The surface our binder covers is a continuous patch on the target. It takes in a strand from Arg62 to Tyr66, the loop from Phe67 to Asp70, and the start of a helix at Val71, Pro72 and Arg73. Asp52 and Arg53 lie at one edge, and His14, Leu15 and Glu18 add a second helix. So there is greasy and aromatic surface at Tyr66, Phe67 and Val71, with charges of both signs around it.

The target is a thiol-disulfide isomerase/thioredoxin protein from Actinomycetes, possibly one domain of a longer chain. Proteins of this family exchange disulfide bonds.

Target: MTPRLQLMTREGCHLCEEAAATLAQLAAEAGLEPPESIDVDADPETQAEFGDRVPVVLLDGREHSYFAVDVPRLRRDLG

The binder is a nanobody, numbered sequentially along the chain shown.

Starting binder: QVQLQESGGGLVQPGGSLRLSCAASGSISSFDIMGWYRQAPGKQRELVAAISSSGYTGYADSVKGRFTISRDNAKNTVYLQMNSLKPEDTAVYYCTADRIGPNIRYWGQGTQVTVSS

Computed backbone of the complex, before any changes:
Amino acid sequence: MTPRLQLMTREGCHLCEEAAATLAQLAAEAGLEPPESIDVDADPETQAEFGDRVPVVLLDGREHSYFAVDVPRLRRDLG
Amino acid sequence: QVQLQESGGGLVQPGGSLRLSCAASGSISSFDIMGWYRQAPGKQRELVAAISSSGYTGYADSVKGRFTISRDNAKNTVYLQMNSLKPEDTAVYYCTADRIGPNIRYWGQGTQVTVSS
Repeated sequence: MTPRLQLMTREGCHLCEEAAATLAQLAAEAGLEPPESIDVDADPETQAEFGDRVPVVLLDGREHSYFAVDVPRLRRDLG
Repeated sequence: QVQLQESGGGLVQPGGSLRLSCAASGSISSFDIMGWYRQAPGKQRELVAAISSSGYTGYADSVKGRFTISRDNAKNTVYLQMNSLKPEDTAVYYCTADRIGPNIRYWGQGTQVTVSS
């Protein structure tokens, strides 16, 4: 079962850690499964697609925001 | 077609400030995220700052506290106020504007920022 929220991340990325914490809180508030973290460097295709703007937030498999979690918009889209 | 045009780059001494602007023209529509990348000679392009249409912002650690991104949604314009500039900020700065739903990103042509004594 794939969680509705996914985060494209990179090891050693402080912005990614902040985004992961924020996204986990929003998932819990919305009653969703915990977000899935995906290491962009583990796969060349994923690195090519997302690697220049991590962290990237996906909602239902579609890019929702990058570099930061767009909290107001994500809450609206989850509600 | 959408065109992004950066302005405000130039030569500045260390510790100085510059304000970059980027205006969208053409078939004007709202953008979900606008942002700034930079690329120094021989280095990979890096994302510097981004701002959502709701005003939520993100910054690279290397510029946090020194750079401020803002936008005027009515004018489809994004700004980057760069304070306390350092030689390592020397780069071509590129503006971006994204429509996330259709997964479309537009790029500006770039503006040179040089920080040198």

At the start, the binder's CDR2 lies over the Phe67 to Val71 stretch: Ala50 against Phe67, Ser52 against Asp70, Ser54 hydrogen-bonded to Asp70, and Tyr56 against Asp70 and Val71. From CDR3, Asp98 and Arg105 both hydrogen-bond to Tyr66, Arg105 also pairs with Asp52, and Ile100 covers Glu63 and His64. From CDR1, Ile33 rests on Ser65 and Tyr66.

Every structure and every change in binding I describe is a model's prediction; none has been observed in an experiment. Each variant is compared with the template, the running best, and all edits are in the binder.

We begin in CDR2 with Y59W. Tyr59 only grazes the target's Leu15 and Phe67. Assuming the binder acquires Y59W, the complex is predicted to be less stable, so the template stays. The model gives no trustworthy placement for Trp59, and so no contacts that explain the drop. Its greater bulk may be hard to fit.

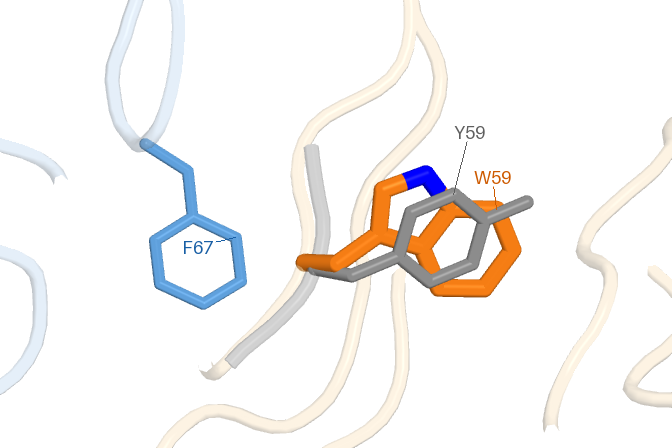
Close-up of Y59W, with the old side chain gray, the new one orange and the target's Phe67 blue. Each close-up shows one of several predicted models, with close polar atoms joined by dashes; only those that persist from model to model count as bonds in the text.

Next, T57Q, also in CDR2, where Thr57 lightly touches the target's Ala68. The predicted effect of T57Q on binding is null, and the template is kept. Gln57 makes the same light touch, though the binder's pose shifts a little. With so little contact here, a longer polar side chain probably has little to change.

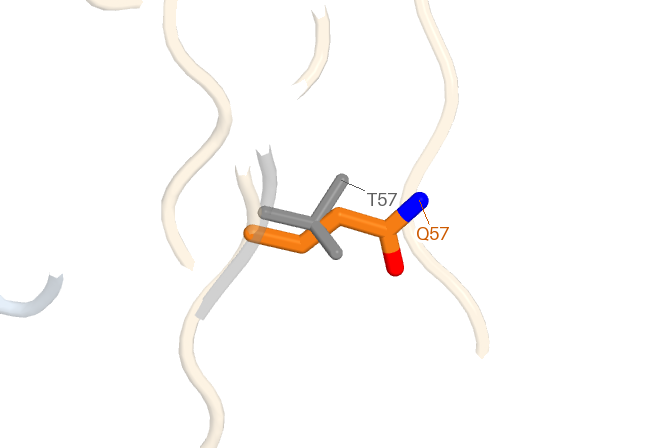
Close-up of T57Q, with no target residue close enough to be drawn.

Now a pair, S52Y with Y59M. Ser52 leans on Asp70, and Tyr59 grazes Leu15 and Phe67. S52Y and Y59M in the binder: likely a far better binder than the running best, and both edits enter the template. Tyr52 now covers Ser65, Ala68 and Asp70 and hydrogen-bonds to the backbone of Tyr66, while Met59 touches just what Tyr59 did. Contacts from Ile33 to Ser65 and from Tyr37 to Asp52 disappear. The new contacts point to the large, polar-tipped ring of Tyr52, but the pair doesn't separate the two edits.

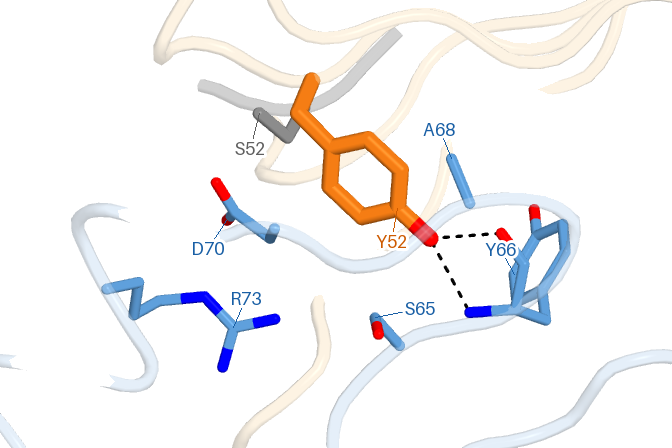
Close-up of S52Y, with the target's Ser65, Tyr66, Ala68, Asp70 and Arg73.

The next variant joins CDR2 and CDR3: Y56L with R105Y. Tyr56 now lies on Val71 and Pro72; Arg105 pairs with Asp52 and hydrogen-bonds to Tyr66, with Arg53's like charge nearby. It is the Y56L, R105Y variant whose binding is assessed here, and that binding is predicted to be much weaker than the template's, which stands. Leu56 makes only slight contacts and Tyr105 merely grazes Tyr66. Losing Arg105's positive charge removes the pairing with Asp52, a plausible part of the cost, but either edit could be responsible.

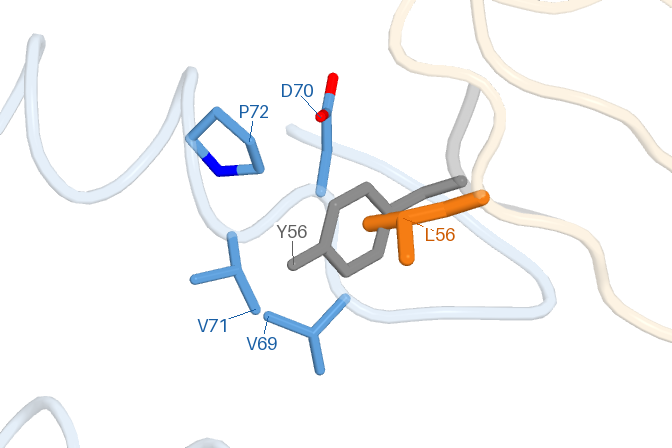
Close-up of Y56L, with the target's Val69, Asp70, Val71 and Pro72.

Then Y52L with G58F. Tyr52 has the contacts we just saw, and Gly58 brushes Phe67 and Ala68. It would seem that Y52L and G58F leave predicted affinity far lower, and neither is carried forward. The modelled placement is too uncertain to read. Leucine can't make tyrosine's side-chain hydrogen bond, which may contribute, as may the bulk added at Gly58.

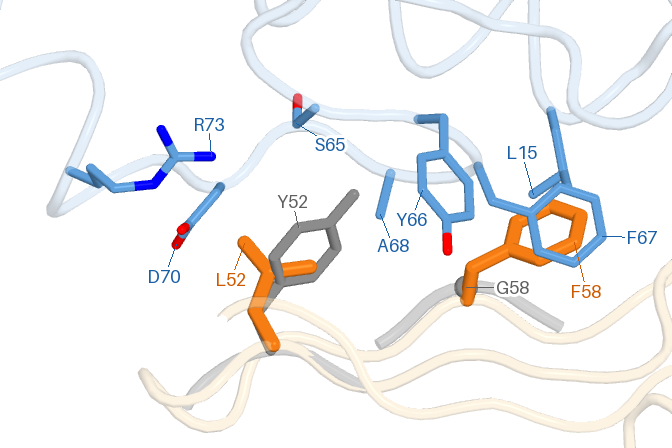
Close-up of Y52L and G58F, the variant laid onto the earlier design's pose, with the target's Leu15, Ser65, Tyr66, Phe67, Ala68, Asp70 and Arg73.

Y56V comes with G58Y. Tyr56 covers Val71 and Pro72, and Gly58 sits lightly by Phe67 and Ala68. The binder with Y56V and G58Y is predicted to underperform the template by a wide margin, so we keep Tyr56 and Gly58. Again the pose isn't reliable. Valine is smaller than tyrosine and Tyr58 far larger than glycine; either mismatch could matter.

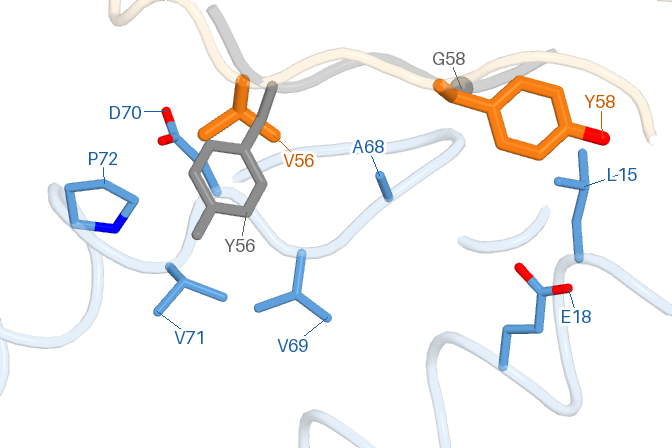
Close-up of Y56V and G58Y, with the target's Leu15, Glu18, Ala68, Val69, Asp70, Val71 and Pro72.

S54L is a single edit. Ser54 hydrogen-bonds to the target's Asp70 and rests on Pro72. Assuming the binder acquires S54L, the complex is expected to be far less stable; Ser54 stays. Leu54 still rests on Pro72 but has lost the hydrogen bond. A greasy side chain can't satisfy a charged aspartate, which probably explains much of the drop.

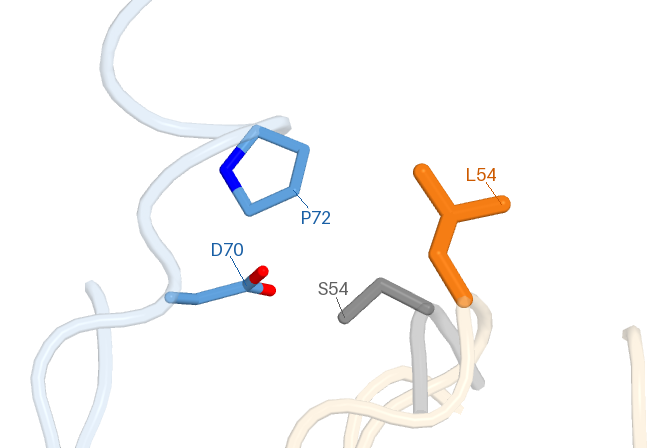
Close-up of S54L, with the target's Asp70 and Pro72.

In CDR3, we take D98F with I100P. Asp98 hydrogen-bonds to Tyr66 and lies against it; Ile100 lightly touches Glu63, His64 and Arg73. The predicted effect of D98F and I100P on binding is strongly unfavorable, and the template is unchanged. No new contacts can be read with confidence. Phenylalanine has no side-chain group to hydrogen-bond to Tyr66, and proline stiffens the loop, but the two effects can't be told apart.

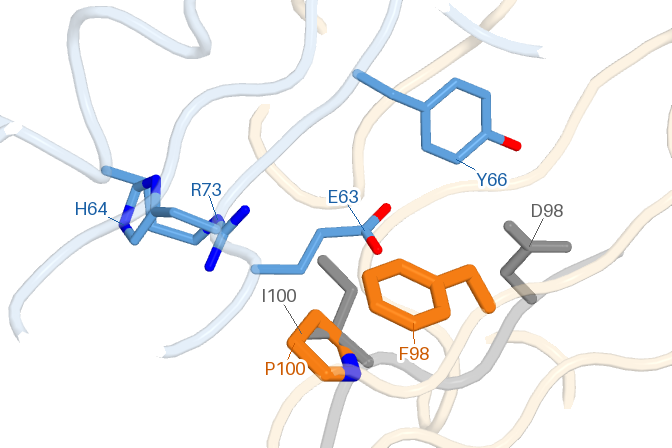
Close-up of I100P and D98F, with the target's Glu63, His64, Tyr66 and Arg73.

The same two positions again, now D98S with I100L, replacing the same contacts. D98S and I100L in the binder: likely a much poorer binder than the running best, so Asp98 and Ile100 remain. Yet Ser98 keeps both the hydrogen bond and the contact with Tyr66, and Leu100 sits more firmly on Glu63 and His64. What goes is Arg105's hydrogen bond to Tyr66. That loss may contribute, but it hardly seems enough for so large a drop.

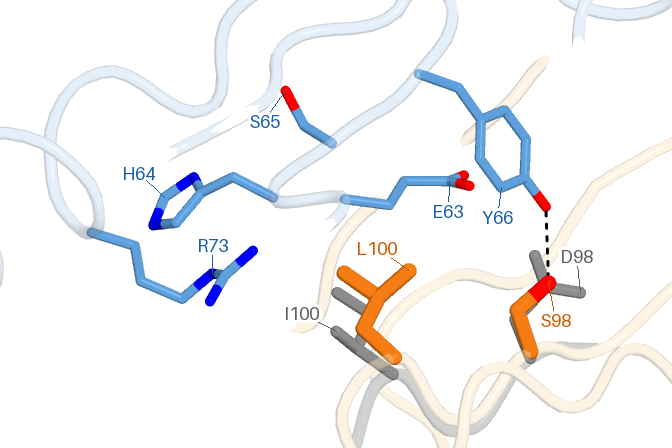
Close-up of I100L and D98S, with the target's Glu63, His64, Ser65, Tyr66 and Arg73.

G58P stands alone. Gly58 lightly touches Phe67 and Ala68. It is the G58P variant whose binding is assessed here, and that binding is predicted to be much weaker than the template's. Gly58 is retained. The model can't place Pro58 confidently. Glycine is the most flexible residue and proline the most rigid, so the loop may no longer settle as before.

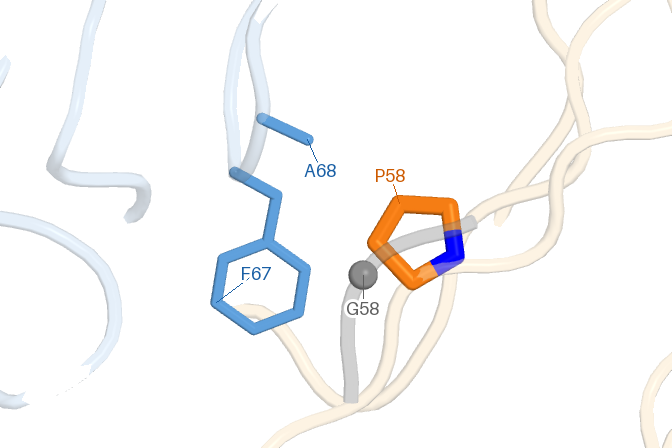
Close-up of G58P, with the target's Phe67 and Ala68.

Y52N and G58N come together. Tyr52 covers Ser65, Ala68 and Asp70 and bonds to Tyr66's backbone; Gly58 has its light touch. It would seem that Y52N and G58N leave predicted affinity lower, and the template holds. The binder adopts a different pose: Asn52 hydrogen-bonds to the backbone of Asp52, Asn58 to that of Tyr66, and both lie on Phe67. New polar contacts evidently don't make up for the old arrangement, though the cause isn't clear.

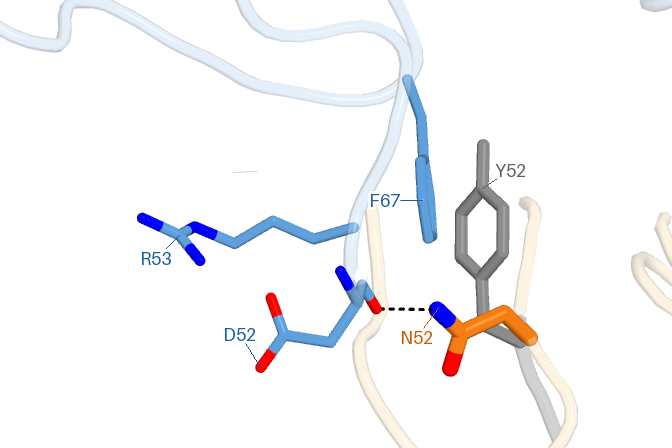
Close-up of Y52N, the old binder laid onto the new pose, with the target's Asp52, Arg53 and Phe67.

Here is Y56L by itself, with Tyr56 on Val71 and Pro72. The binder with Y56L is predicted to underperform the running best by a wide margin, so Tyr56 stays. Leu56 moves to Ala68, Tyr37 gains contact with Asp52, and Ser54 loses its hydrogen bond to Asp70. Leucine seems to give up the Val71 and Pro72 surface. This edit alone is costly, so the earlier pair needs no harm from R105Y to explain its result.

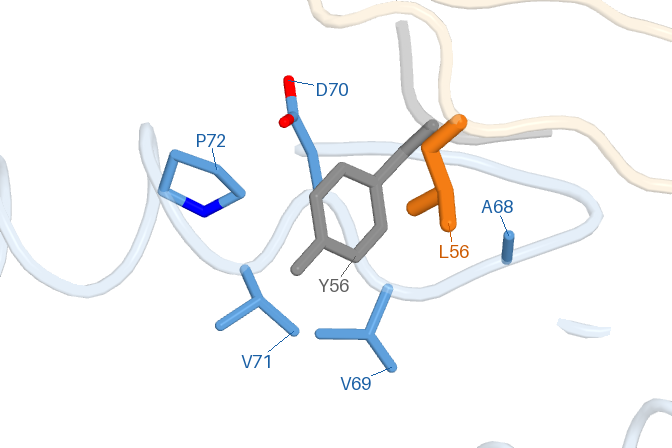
Close-up of Y56L, with the target's Ala68, Val69, Asp70, Val71 and Pro72.

Now A50V, at a position where Ala50 meets Phe67. Assuming the binder acquires A50V, the complex is predicted to be more stable, and Val50 joins the template. It reaches both Tyr66 and Phe67. A slightly larger greasy side chain probably covers more of this aromatic surface.

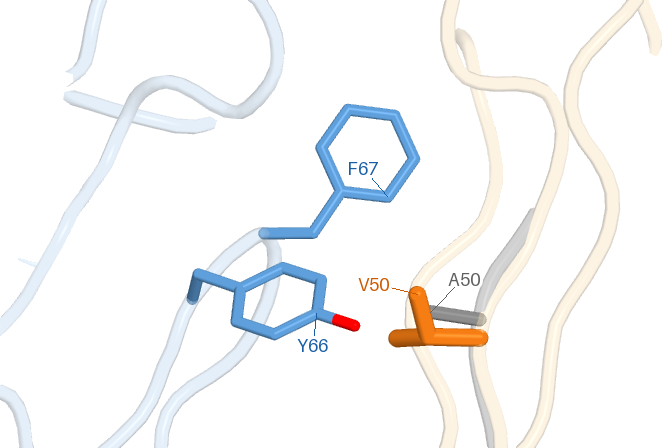
Close-up of A50V, with the target's Tyr66 and Phe67.

Y52I tests Tyr52 alone. On this template Tyr52 lies on Ser65 and Asp70 and hydrogen-bonds to the backbone of Tyr66 and Ala68. The predicted effect of Y52I on binding is strongly unfavorable, and Tyr52 stays. Ile52 touches Ala68 and Asp70 but makes no hydrogen bonds. Losing tyrosine's polar tip is the likely reason.

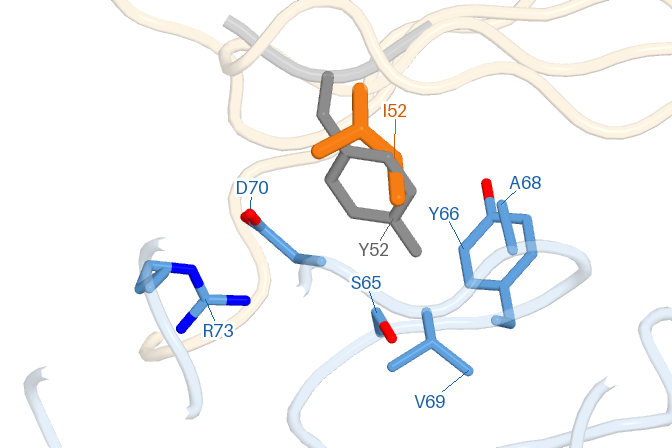
Close-up of Y52I, with the target's Ser65, Tyr66, Ala68, Val69, Asp70 and Arg73.

I100R puts a charge in CDR3, where Ile100 lightly touches Glu63, His64 and Arg73. I100R in the binder: likely a poorer binder than the running best; Ile100 remains. Arg100 lies against Arg73, and Tyr52 loses its bond to Ala68's backbone. Two positive charges side by side repel, a probable cause.

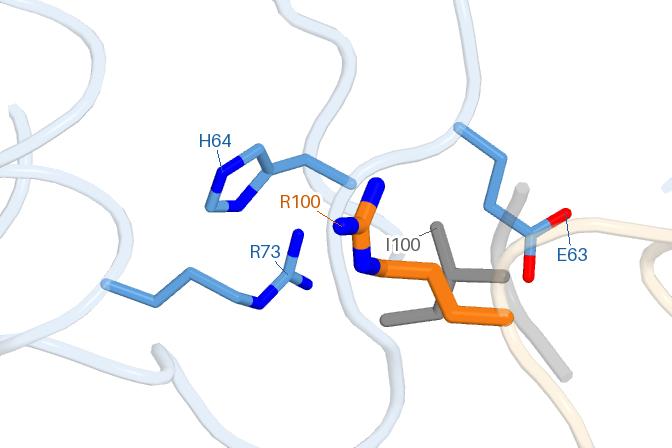
Close-up of I100R, with the target's Glu63, His64 and Arg73.

Y52S with M59Y returns both positions to their starting residues, while Val50 stays. Tyr52 has its two backbone bonds, and Met59 grazes Leu15 and Phe67. It is the Y52S, M59Y variant whose binding is assessed here, and that binding is predicted to be much weaker than the template's, which is kept. Ser52 just touches Asp70, and Tyr59 touches what Met59 did. Tyr56 moves off Val71 and Pro72 towards Ser65 and Tyr66. The small serine probably leaves surface uncovered.

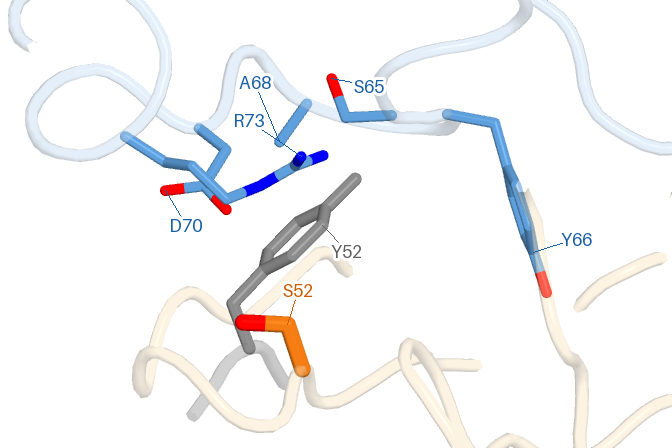
Close-up of Y52S, with the target's Ser65, Tyr66, Ala68, Asp70 and Arg73.

S54P with G58D follows. Ser54 bonds to Asp70 and rests on Pro72; Gly58 brushes Phe67 and Ala68. It would seem that S54P and G58D leave predicted affinity far lower, and both are dropped. The pose is unreliable. Proline has no side-chain group to bond to Asp70, one possible cause, but the edits aren't separated.

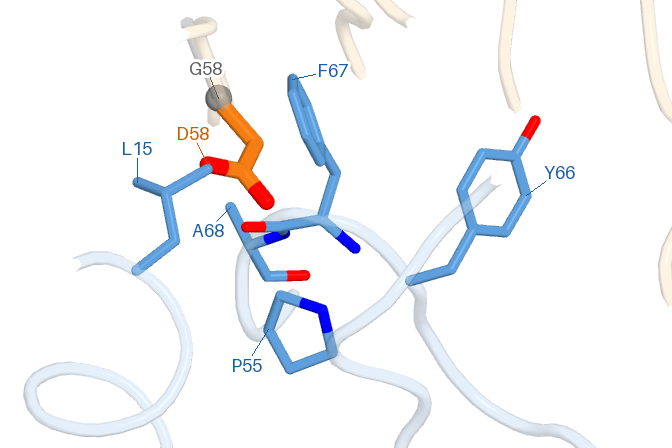
Close-up of G58D, the variant laid onto the earlier design's pose, with the target's Leu15, Pro55, Tyr66, Phe67 and Ala68.

V50I comes with Y52L. Val50 lies on Tyr66 and Phe67, and Tyr52 keeps its backbone bonds. The binder with V50I and Y52L is predicted to underperform the template by a wide margin, so Val50 and Tyr52 stay. No dependable contacts emerge. Leucine's missing hydrogen bonds may be enough, which leaves V50I unjudged.

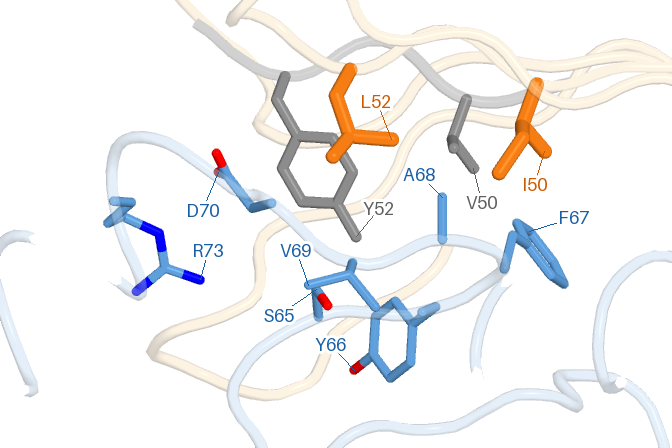
Close-up of Y52L and V50I, with the target's Ser65, Tyr66, Phe67, Ala68, Val69, Asp70 and Arg73.

Finally, I33N in CDR1 with Y56I in CDR2. Ile33 lies on Tyr66, and Tyr56 on Val71 and Pro72. Assuming the binder acquires I33N and Y56I, the complex is predicted to be more stable, and both edits enter the template. Asn33 hydrogen-bonds to Tyr66, and Ile56 lies on Asp70 and Pro72. Elsewhere, Asp32 forms a salt bridge with Arg73, while Tyr52 loses its bond to Ala68's backbone. Asn33's polar group suits Tyr66's hydroxyl, but the gain belongs to the pair.

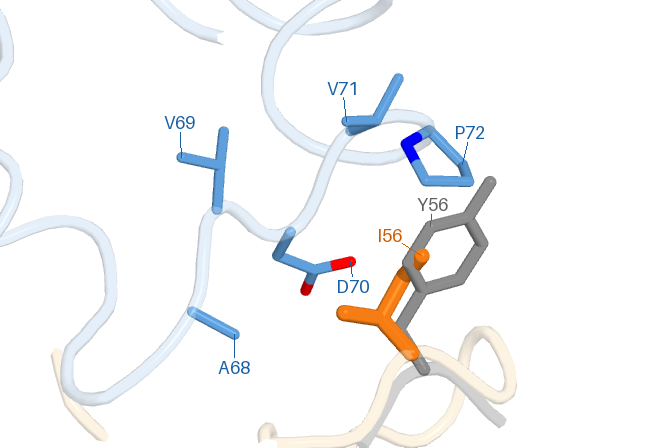
Close-up of Y56I, with the target's Ala68, Val69, Asp70, Val71 and Pro72.

That template is the overall best, predicted to bind far better than the start. It carries I33N, A50V, S52Y, Y56I and Y59M.

Final binder: QVQLQESGGGLVQPGGSLRLSCAASGSISSFDNMGWYRQAPGKQRELVAVIYSSGITGMADSVKGRFTISRDNAKNTVYLQMNSLKPEDTAVYYCTADRIGPNIRYWGQGTQVTVSS

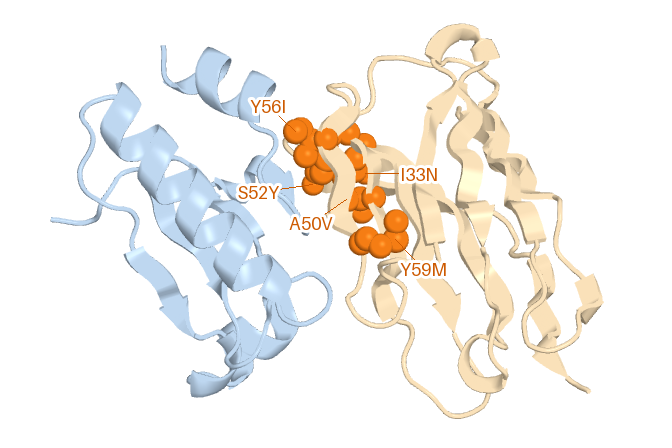
The whole final complex, with the target pale blue, the binder pale orange and the side chains that differ from the start as orange spheres.

So what does this target want from a binder? The predictions favor a CDR2 that fits closely over Tyr66 to Pro72. Position 52 wants tyrosine, large and able to hydrogen-bond to the target's backbone; isoleucine alone costs a great deal, and leucine, asparagine and serine all fare badly in pairs. Position 50 favors a small greasy residue, with valine ahead of alanine. Position 54 favors serine, which can bond to Asp70, and leucine is a poor swap. Position 58 is best left as glycine: proline alone is costly, and no larger residue tried there in a pair helps.

Position 56 is subtler. Leucine is poor by itself, yet isoleucine is accepted alongside Asn33, so greasiness alone doesn't settle it.

Around Tyr66, the predictions favor polar partners: Asn33, Asp98 and Arg105, though none of the three is tested alone. At position 100, keep an uncharged, greasy isoleucine and avoid arginine beside Arg73. Negative charge suits Arg73 better, as Asp32 suggests, and Lys64 pairs with Glu18 in the final model. At position 59, avoid tryptophan; methionine's own share remains unknown.